# A nanobody against a NifU-family protein from Gemella

The site on this target, a NifU-family SUF system FeS assembly protein from Gemella, poses a problem of mixed chemistry. Its largely helical surface sets lysines, an arginine and an aspartate beside nonpolar isoleucines and leucines. A binder has to cover such a surface without stripping water from charges it cannot pair.

Target sequence: MSFSDLKDLYKQVILDHSKHPRNYGVIEDSYKLEMLNPSCGDKITVSMCIENNIITDIKFIGTGCSISLASASMLTEELKGLSVEKANEKIKDFLNMIMGTEYDADNLEDSISLENISKLPARVKCATLAWKITEKILEENKNS

Starting nanobody: EVQLVESGGGLVQAGGSLRLSCVASGIDISNDELAWYRQPPGNERDWVATIGDDSTDYADSVKGRFTVSRDNAKNTLYLQMNSLEPEDTATYYCWDFFYNIWGQGTLVTVSS

This is the structural model for those sequences.
């Protein structure tokens, strides 16, 4: 696969996730949290079920730009079935990638397609919204 | 092959205006996330403006003076620069988020 083919693939992955979001919806009787990005009005709710320290189901619903929806869709696919510890490691690597700091690319799946967001200050909040929601859900559940 | 080529730079007096163009080839830039950057002499490359599907964003130093736009029919990104100041002197680059590619740049010099 050439360099140009890889970038075309990343573009298609992002557009596919934004147009065909995975795990779209709300889980009743679950850990859930909604946040708003005041800069562009993105609003995302993440909901998840955690059993025996494993994320057994995770969904999102909301409105927003293509980047925020794609990022949320990727999040739900990548975290489903992980332990809380593994999910936190993946979230940390994703957030580091977006901030332009050192991260383990092998820990990221489709979400690696967002790597260039670090060069787009205007899209950082869009790309991270769902991941920060999830980080907060997991932190609150860790203490309970 | 994907290329971005900037043009429209030149020498302009303070208070003047210029319009920069970035022509894309090998891709359709409709709905792409595109940005303008600038590199002042002896300094790092700084973000200037971004245009996405439904939004535009600007660095604080250029808000109200610069306007980013695109013409899908010509596959071209524009930067309209008004009320130019000497500190706007820089090489201006366009950048495509999906392909992570830069143009070769166009020099803007603003004289007092």
């Amino acid at each position: 696969m050439s360099f140009s083919d890889l970038k075309d693939l990343y573009k298609q992955v992002i557009l596919d996730h934004s147009k065909h979001p995975r795990n779209y919806g709300v889980i009743e009787d679950s850990y859930k949290l909604e946040m708003l990005n005041p800069s562009c009005g993105d609003k995302i709710t993440v909901s998840m079920c955690i059993e025996n320290n494993i994320i057994t189901d995770i969904k999102f619903i909301g409105t927003g730009c293509s980047i925020s929806l794609a990022s949320a869709s990727m999040l739900t696919e990548e975290l489903k079935g992980l332990s809380v510890e593994k999910a936190n490691e993946k979230i940390k690597d994703f957030l580091n990638m977006i901030m332009g700091t050192e991260y383990d690319a092998d820990n990221l799946e489709d979400s690696i397609s967002l790597e260039n967001i670090s060069k787009l200050p205007a899209r950082v909040k869009c790309a991270t919204l769902a991941w920060k929601i999830t980080e907060k859900i997991l932190e609150e559940n860790k203490n309970s | 092959e994907v290329q971005l080529v900037e043009s429209g730079g030149g020498l302009v007096q303070a208070g003047g205006s210029l319009r920069l163009s970035c022509v894309a080839s090998g891709i359709d830039i409709s709905n792409d996330e595109l940005a303008w950057y600038r590199q002042p002499p002896g300094n790092e490359r700084d973000w200037v403006a971004t245009i996405g599907d439904d939004s535009t964003d600007y660095a604080d130093s250029v808000k109200g003076r610069f306007t980013v736009s695109r013409d899908n029919a010509k596959n071209t990104l524009y930067l309209q620069m008004n009320s130019l100041e000497p500190e706007d002197t820089a090489t201006y680059y366009c950048w495509d988020f999906f392909y992570n590619i830069w143009g070769q740049g166009t020099l803007v010099t603003v004289s007092s």

All structures and binding outcomes here are computed predictions, with no experiment behind them. Residues are numbered sequentially along each chain, not by an antibody scheme. Each trial alters the current lead, the best binder so far, beginning with the starting nanobody.

## The three CDR loops across the site

Trial 1. With G52->N in CDR2 and F97->I in CDR3, does the binder lose or gain predicted affinity?

Result: It loses predicted affinity. Binder G52 only grazes target R123, whereas binder F97 rests against target I14, N116, I117 and L120. The variant cannot be placed reliably. A smaller side chain may cover that mostly nonpolar patch less well, but either substitution could be responsible.

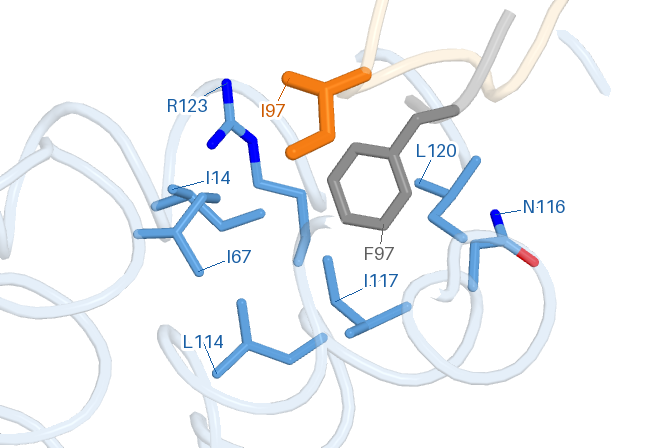
F97->I near target I14, I117 and L120, with the old side chain in gray, the new one in orange and target residues in blue. Only one of the repeated predictions is pictured each time, with dashes for its possible hydrogen bonds; some don't hold up in repeat predictions, and the text doesn't count them.

Trial 2. How does D57->Y in CDR2 alter predicted recognition of the target?

Result: Predicted recognition is about the same, and the current lead stays. Binder D57 touches target A122 and forms a salt bridge with target R123. Tyrosine cannot supply that charge, and its placement is uncertain, so the contacts do not explain the tie.

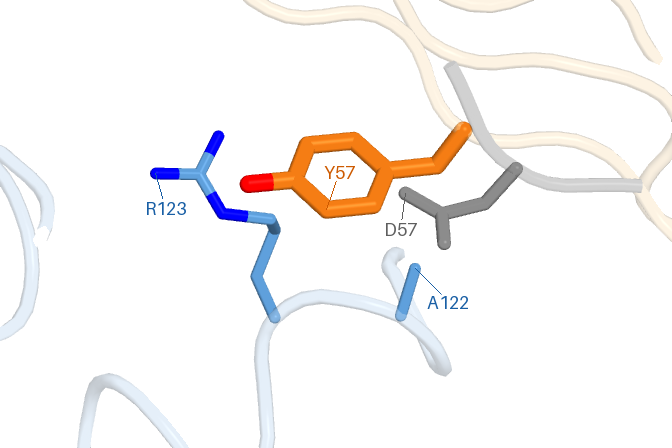
D57->Y beside target A122 and R123.

Trial 3. Is a variant with E33->D in CDR1 and F98->E in CDR3 expected to be at least as good as the current lead?

Result: No, it is predicted to fall short. Binder E33 pairs with target R123, and binder F98 lies against target K11 and I14. No dependable model of the new complex emerges. Aspartate may be too short for the salt bridge, or glutamate too polar for I14.

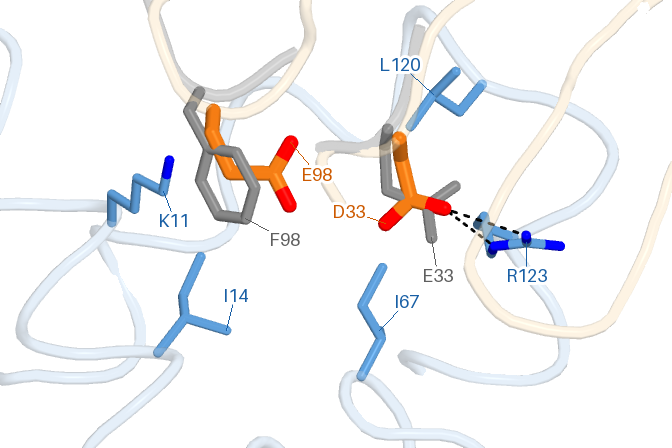
F98->E and E33->D with target K11, I14, I67 and R123.

Trial 4. Do F97->T and N100->Y, both in CDR3, make the modelled binder stickier?

Result: No, it is predicted to be less sticky. Small, polar threonine replaces the ring on the target's I14, I117 and L120, while bulky tyrosine replaces an asparagine touching target N116. Either could spoil the fit, and the new contacts are unresolved.

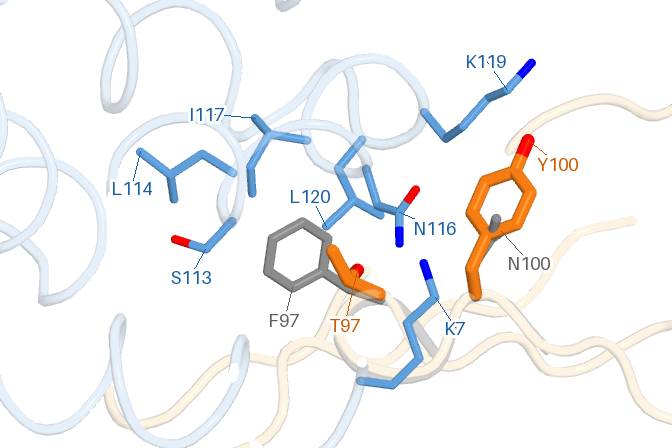
F97->T and N100->Y around target N116, I117 and L120.

Trial 5. Say whether T50->I in CDR2 with F98->D in CDR3 raises predicted binding.

Result: It doesn't; predicted binding drops. Binder T50 sits against target L120, and binder F98 against target K11 and I14. The variant finds no convincing position. An acid at 98 again accompanies a loss, perhaps because it covers I14 poorly, though again a second substitution clouds the cause.

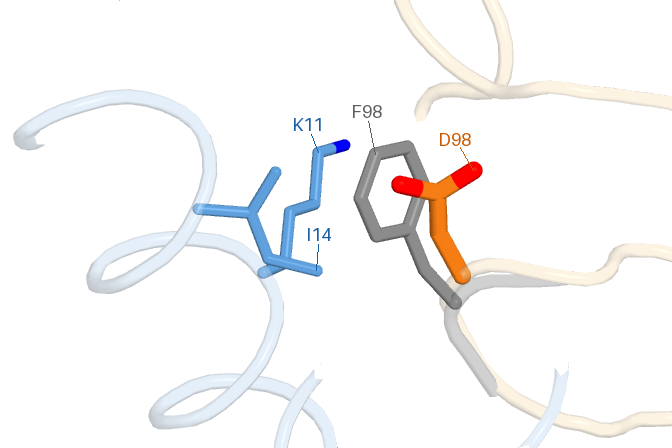
F98->D beside target K11 and I14, with the variant laid onto the earlier design's pose.

Trial 6. Do A35->P in CDR1 and G52->A in CDR2 hurt predicted binding?

Result: Yes, they hurt it in the prediction. The original residues only brush target L120 and R123, respectively, and the variant's orientation is uncertain. Adding proline and removing glycine both restrict the backbone, so the cost may lie in the binder's own shape. The starting nanobody remains the current lead.

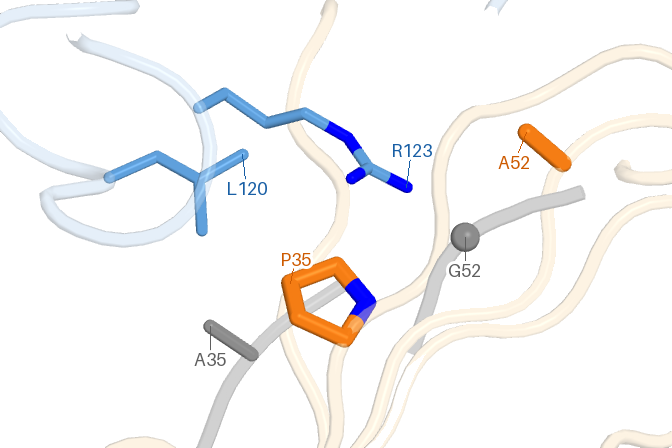
A35->P and G52->A near target L120 and R123.

## CDR3 and CDR1 around target D8, K11 and I67

Trial 7. With F98->Y and Y99->R in CDR3, does the binder lose or gain predicted affinity?

Result: It gains predicted affinity, and both substitutions are carried forward. Binder Y98 keeps the ring contact with target K11 and I14. Binder R99 still touches target K7 and turns a hydrogen bond with target D8 into a salt bridge, although it nears the positive K11. Binder E33 and I101 gain contact with target I67 and K7, respectively, while binder F97 loses a backbone hydrogen bond to target N116. The new charge pair plausibly helps, but its share cannot be separated.

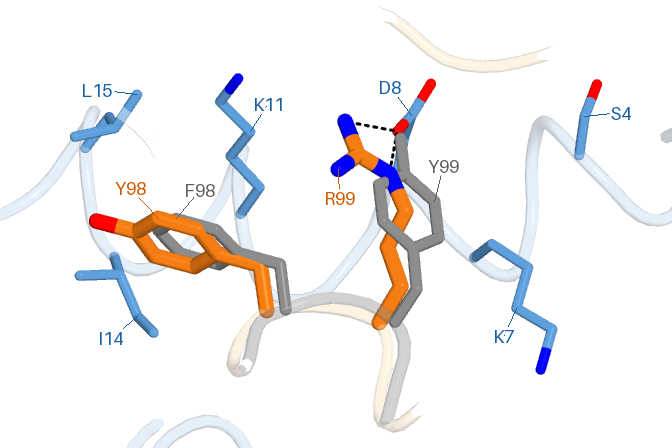
Y99->R and F98->Y against target K7, D8, K11 and I14.

Trial 8. How does E33->I in CDR1 alter predicted recognition?

Result: Predicted recognition improves, and I33 joins the current lead. Binder E33 touches target I67 and pairs with target R123; isoleucine keeps only the I67 contact. Binder F97 now also reaches I67 and recovers its hydrogen bond to target N116. A nonpolar cluster around I67 appears to be worth more than the salt bridge it replaces.

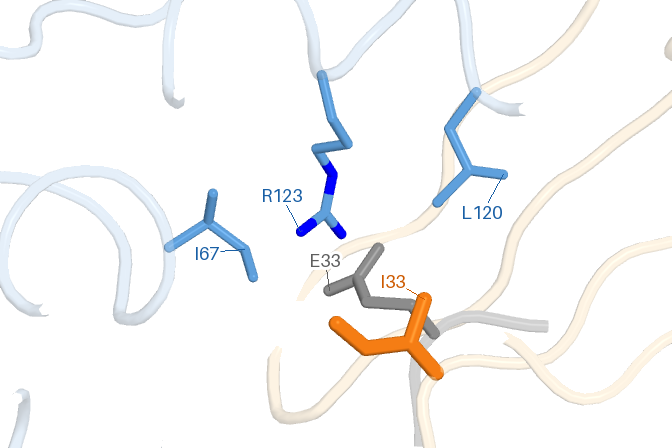
E33->I among target I67, L120 and R123.

Trial 9. Is the G26->T variant, altered in CDR1, expected to be at least as good as the current lead?

Result: Yes, it roughly matches it in the prediction, but is not adopted. Binder G26 just skims target S4, and threonine makes no lasting contact. The position is probably too peripheral to matter much.

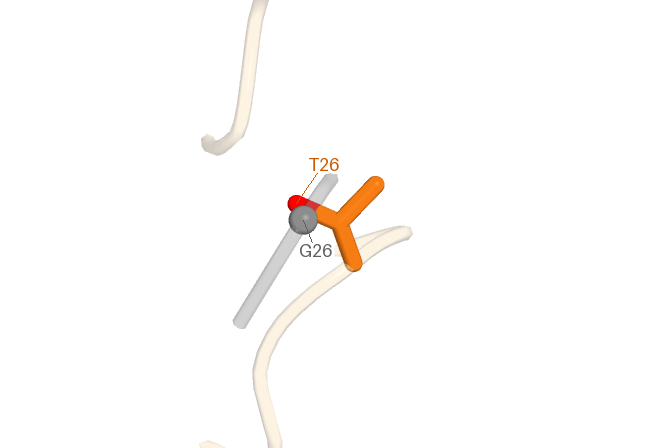
G26->T, with no target residue close enough to be drawn.

Trial 10. Do I33->E in CDR1 and Y98->F in CDR3 make the modelled binder stickier?

Result: No, it is predicted to be far less sticky. These reversions return a charge to the residue facing target I67 and remove the hydroxyl from the ring on target K11 and I14. The complex can no longer be modelled with confidence. Trial 8 suggests that position 33 contributes, though the hydroxyl may matter too.

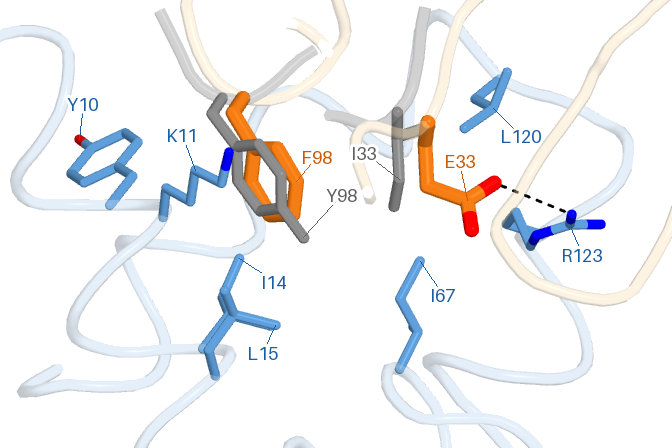
Y98->F and I33->E with target K11, I14, I67 and R123.

## CDR2 and CDR1 around target R123 and K11

Trial 11. Say whether S55->R in CDR2 raises predicted binding.

Result: It does raise predicted binding, and R55 is kept. Binder S55 hydrogen-bonds to target R123. Arginine instead lies against R123, despite their like charges, and hydrogen-bonds to the backbone of target A122. The binder's G52 backbone now bonds to R123, and binder D53 touches target C65 and bonds to the backbone of target S66. This closer fit of CDR2 seems to outweigh the loss of F97's hydrogen bond and of packing by binder Y37 and W102 on target K119.

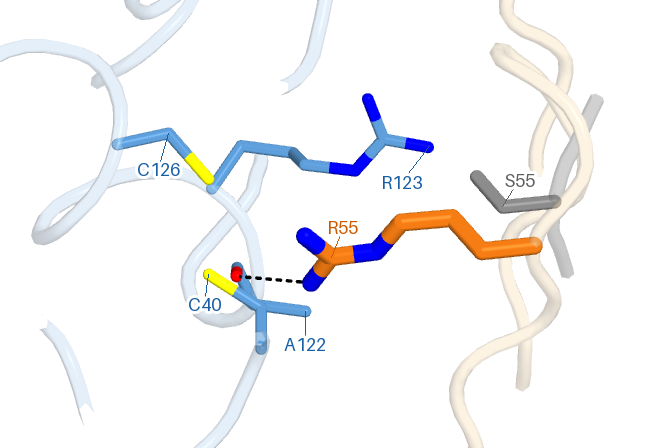
S55->R near target C40, A122 and R123.

Trial 12. Do D32->E in CDR1 and D54->G in CDR2 hurt predicted binding?

Result: No, they are predicted to help, and both enter the current lead. Binder E32 preserves the salt bridge to target K11, while position 54 has no persistent contact before or after. Binder D53 adds a hydrogen bond to the backbone of target I67, the binder's R55 backbone bonds to target R123, and binder Y37 again packs against target K119. Glutamate's reach or glycine's flexibility may let the loops settle; the trial cannot tell which.

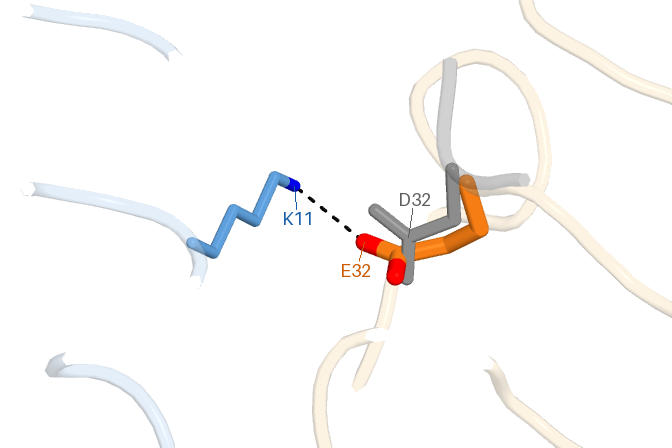
D32->E beside target K11.

Trial 13. With I33->G in CDR1 and R55->S in CDR2, does the binder lose or gain predicted affinity?

Result: It loses a great deal of predicted affinity. Glycine has no side chain to offer target I67, and serine probably cannot span target C40, A122 and R123 as arginine does. The variant has no trustworthy placement, and the loss cannot be divided between the substitutions.

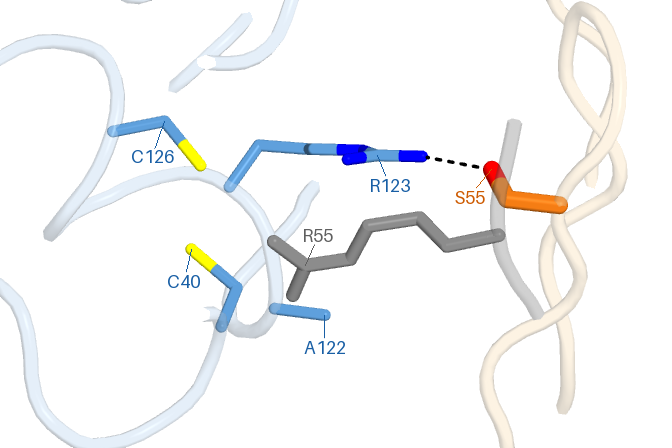
R55->S near target C40, A122 and R123.

## CDR3 between the target's K11 and N116 helices

Trial 14. How do Y98->F and R99->E alter predicted recognition?

Result: Predicted recognition worsens. Binder F98 keeps target K11 and I14 and adds target L15. Binder E99 makes a backbone hydrogen bond to target K7, but puts a negative charge beside target D8, where arginine forms a salt bridge. Binder F97's hydrogen bond to target N116 also goes. Repulsion from D8 is the likelier cause, though it is not isolated.

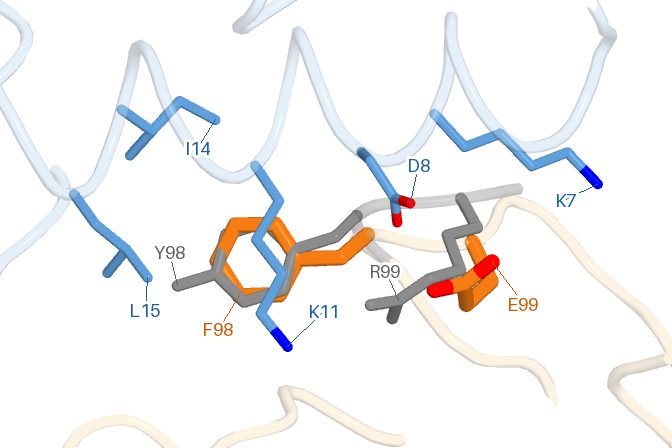
Y98->F and R99->E against target K7, D8, K11, I14 and L15.

Trial 15. Is the Y98->I variant expected to be at least as good as the current lead?

Result: No, it is predicted to fall far short. Binder Y98 covers target K11 and I14. Isoleucine touches target K7, Y10 and K11 and makes a backbone hydrogen bond to target N116, but it leaves I14, as does binder F97. A flat ring at 98 thus seems to hold the loop over I14 in a way that a branched side chain cannot.

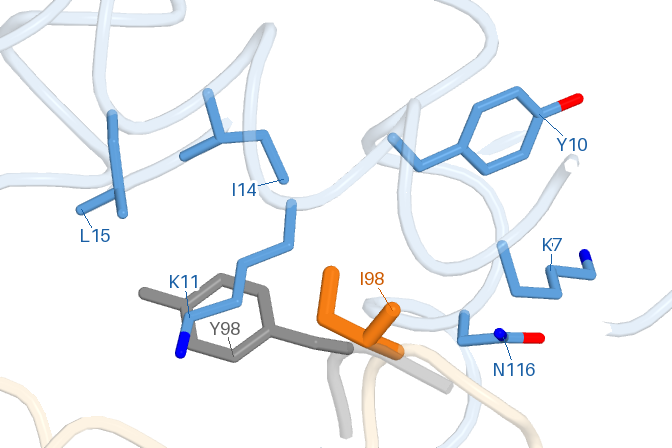
Y98->I among target K7, Y10, K11, I14 and N116.

Trial 16. Do I33->V in CDR1 and Y98->I together make the modelled binder stickier?

Result: No, it is predicted to be much less sticky. The shorter binder V33 loses target I67 and only grazes target L120 and R123. Binder I98 again misses target I14, touching Y10 and K11 instead. Because Y98->I alone brings a large loss, valine's own cost is unclear.

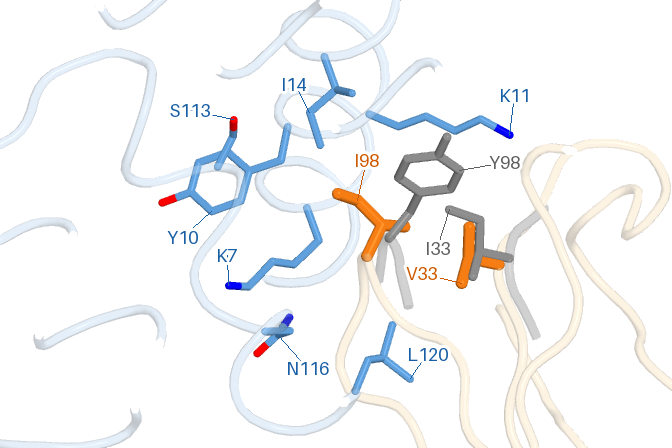
Y98->I and I33->V with target Y10, K11, I14 and L120.

Trial 17. Say whether F97->E raises predicted binding.

Result: It doesn't; predicted binding falls sharply. Binder E97 retains the backbone hydrogen bond to target N116 and contact with N116, I117 and L120, but loses target I14 and I67. It probably leaves the patch partly uncovered while burying an unpaired charge. This fits the losses that accompany isoleucine and threonine here.

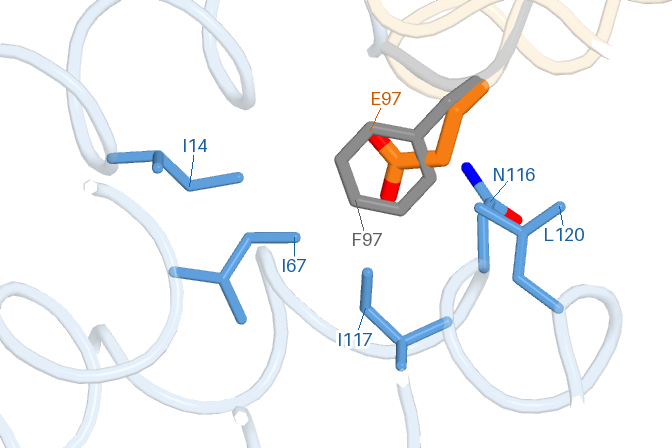
F97->E among target I14, I67, N116, I117 and L120.

Trial 18. Does N100->D hurt predicted binding?

Result: Yes, it hurts predicted binding. Like asparagine, binder D100 touches target N116, and it adds a salt bridge with target K119. Binder R99 also no longer sits close to target K11. These changes look favorable, so the contacts do not explain the loss.

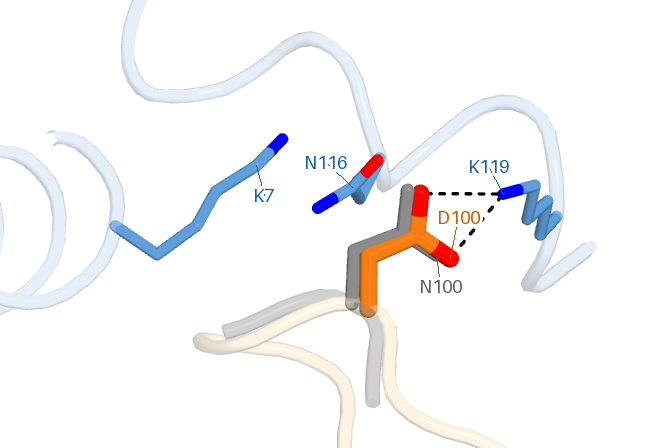
N100->D near target K7, N116 and K119.

## What this target wants from a binder

The best design is the current lead from trial 12, predicted to bind far better than the start, with a confidently modelled interface. It carries D32->E, E33->I, D54->G, S55->R, F98->Y and Y99->R.

Final nanobody: EVQLVESGGGLVQAGGSLRLSCVASGIDISNEILAWYRQPPGNERDWVATIGDGRTDYADSVKGRFTVSRDNAKNTLYLQMNSLEPEDTATYYCWDFYRNIWGQGTLVTVSS

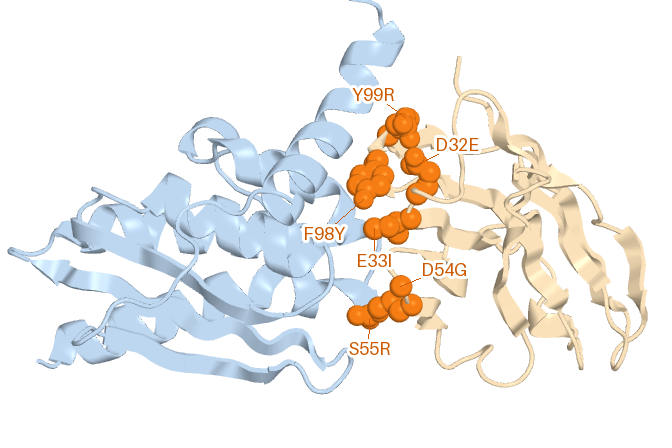
The whole final complex, with the target in pale blue, the binder in pale orange and side chains that differ from the start as orange spheres.

The predictions favor a nonpolar center: binder F97 across target I14, I67, I117 and L120, an aromatic ring at binder 98 over target K11 and I14, and isoleucine at binder 33 against target I67. Binder W47, T50 and W95 extend the packing along the target's K119 to A122 stretch, although none is tested alone.

Around that center, they favor an acid at binder 32 for target K11, arginine at 99 for target D8, and arginine at 55 along target A122 and R123. Binder D53 supplies hydrogen bonds to target S66 and I67. Binder D57 pairs with R123, though tyrosine there fares about equally.

The predictions disfavor acids at binder 33, 97 and 100 and the loss of either aromatic ring at 97 or 98. On evidence from paired substitutions only, they also disfavor an acid at 99, smaller residues at 33 and replacement of G52. On this surface, a salt bridge alone does not guarantee better predicted binding.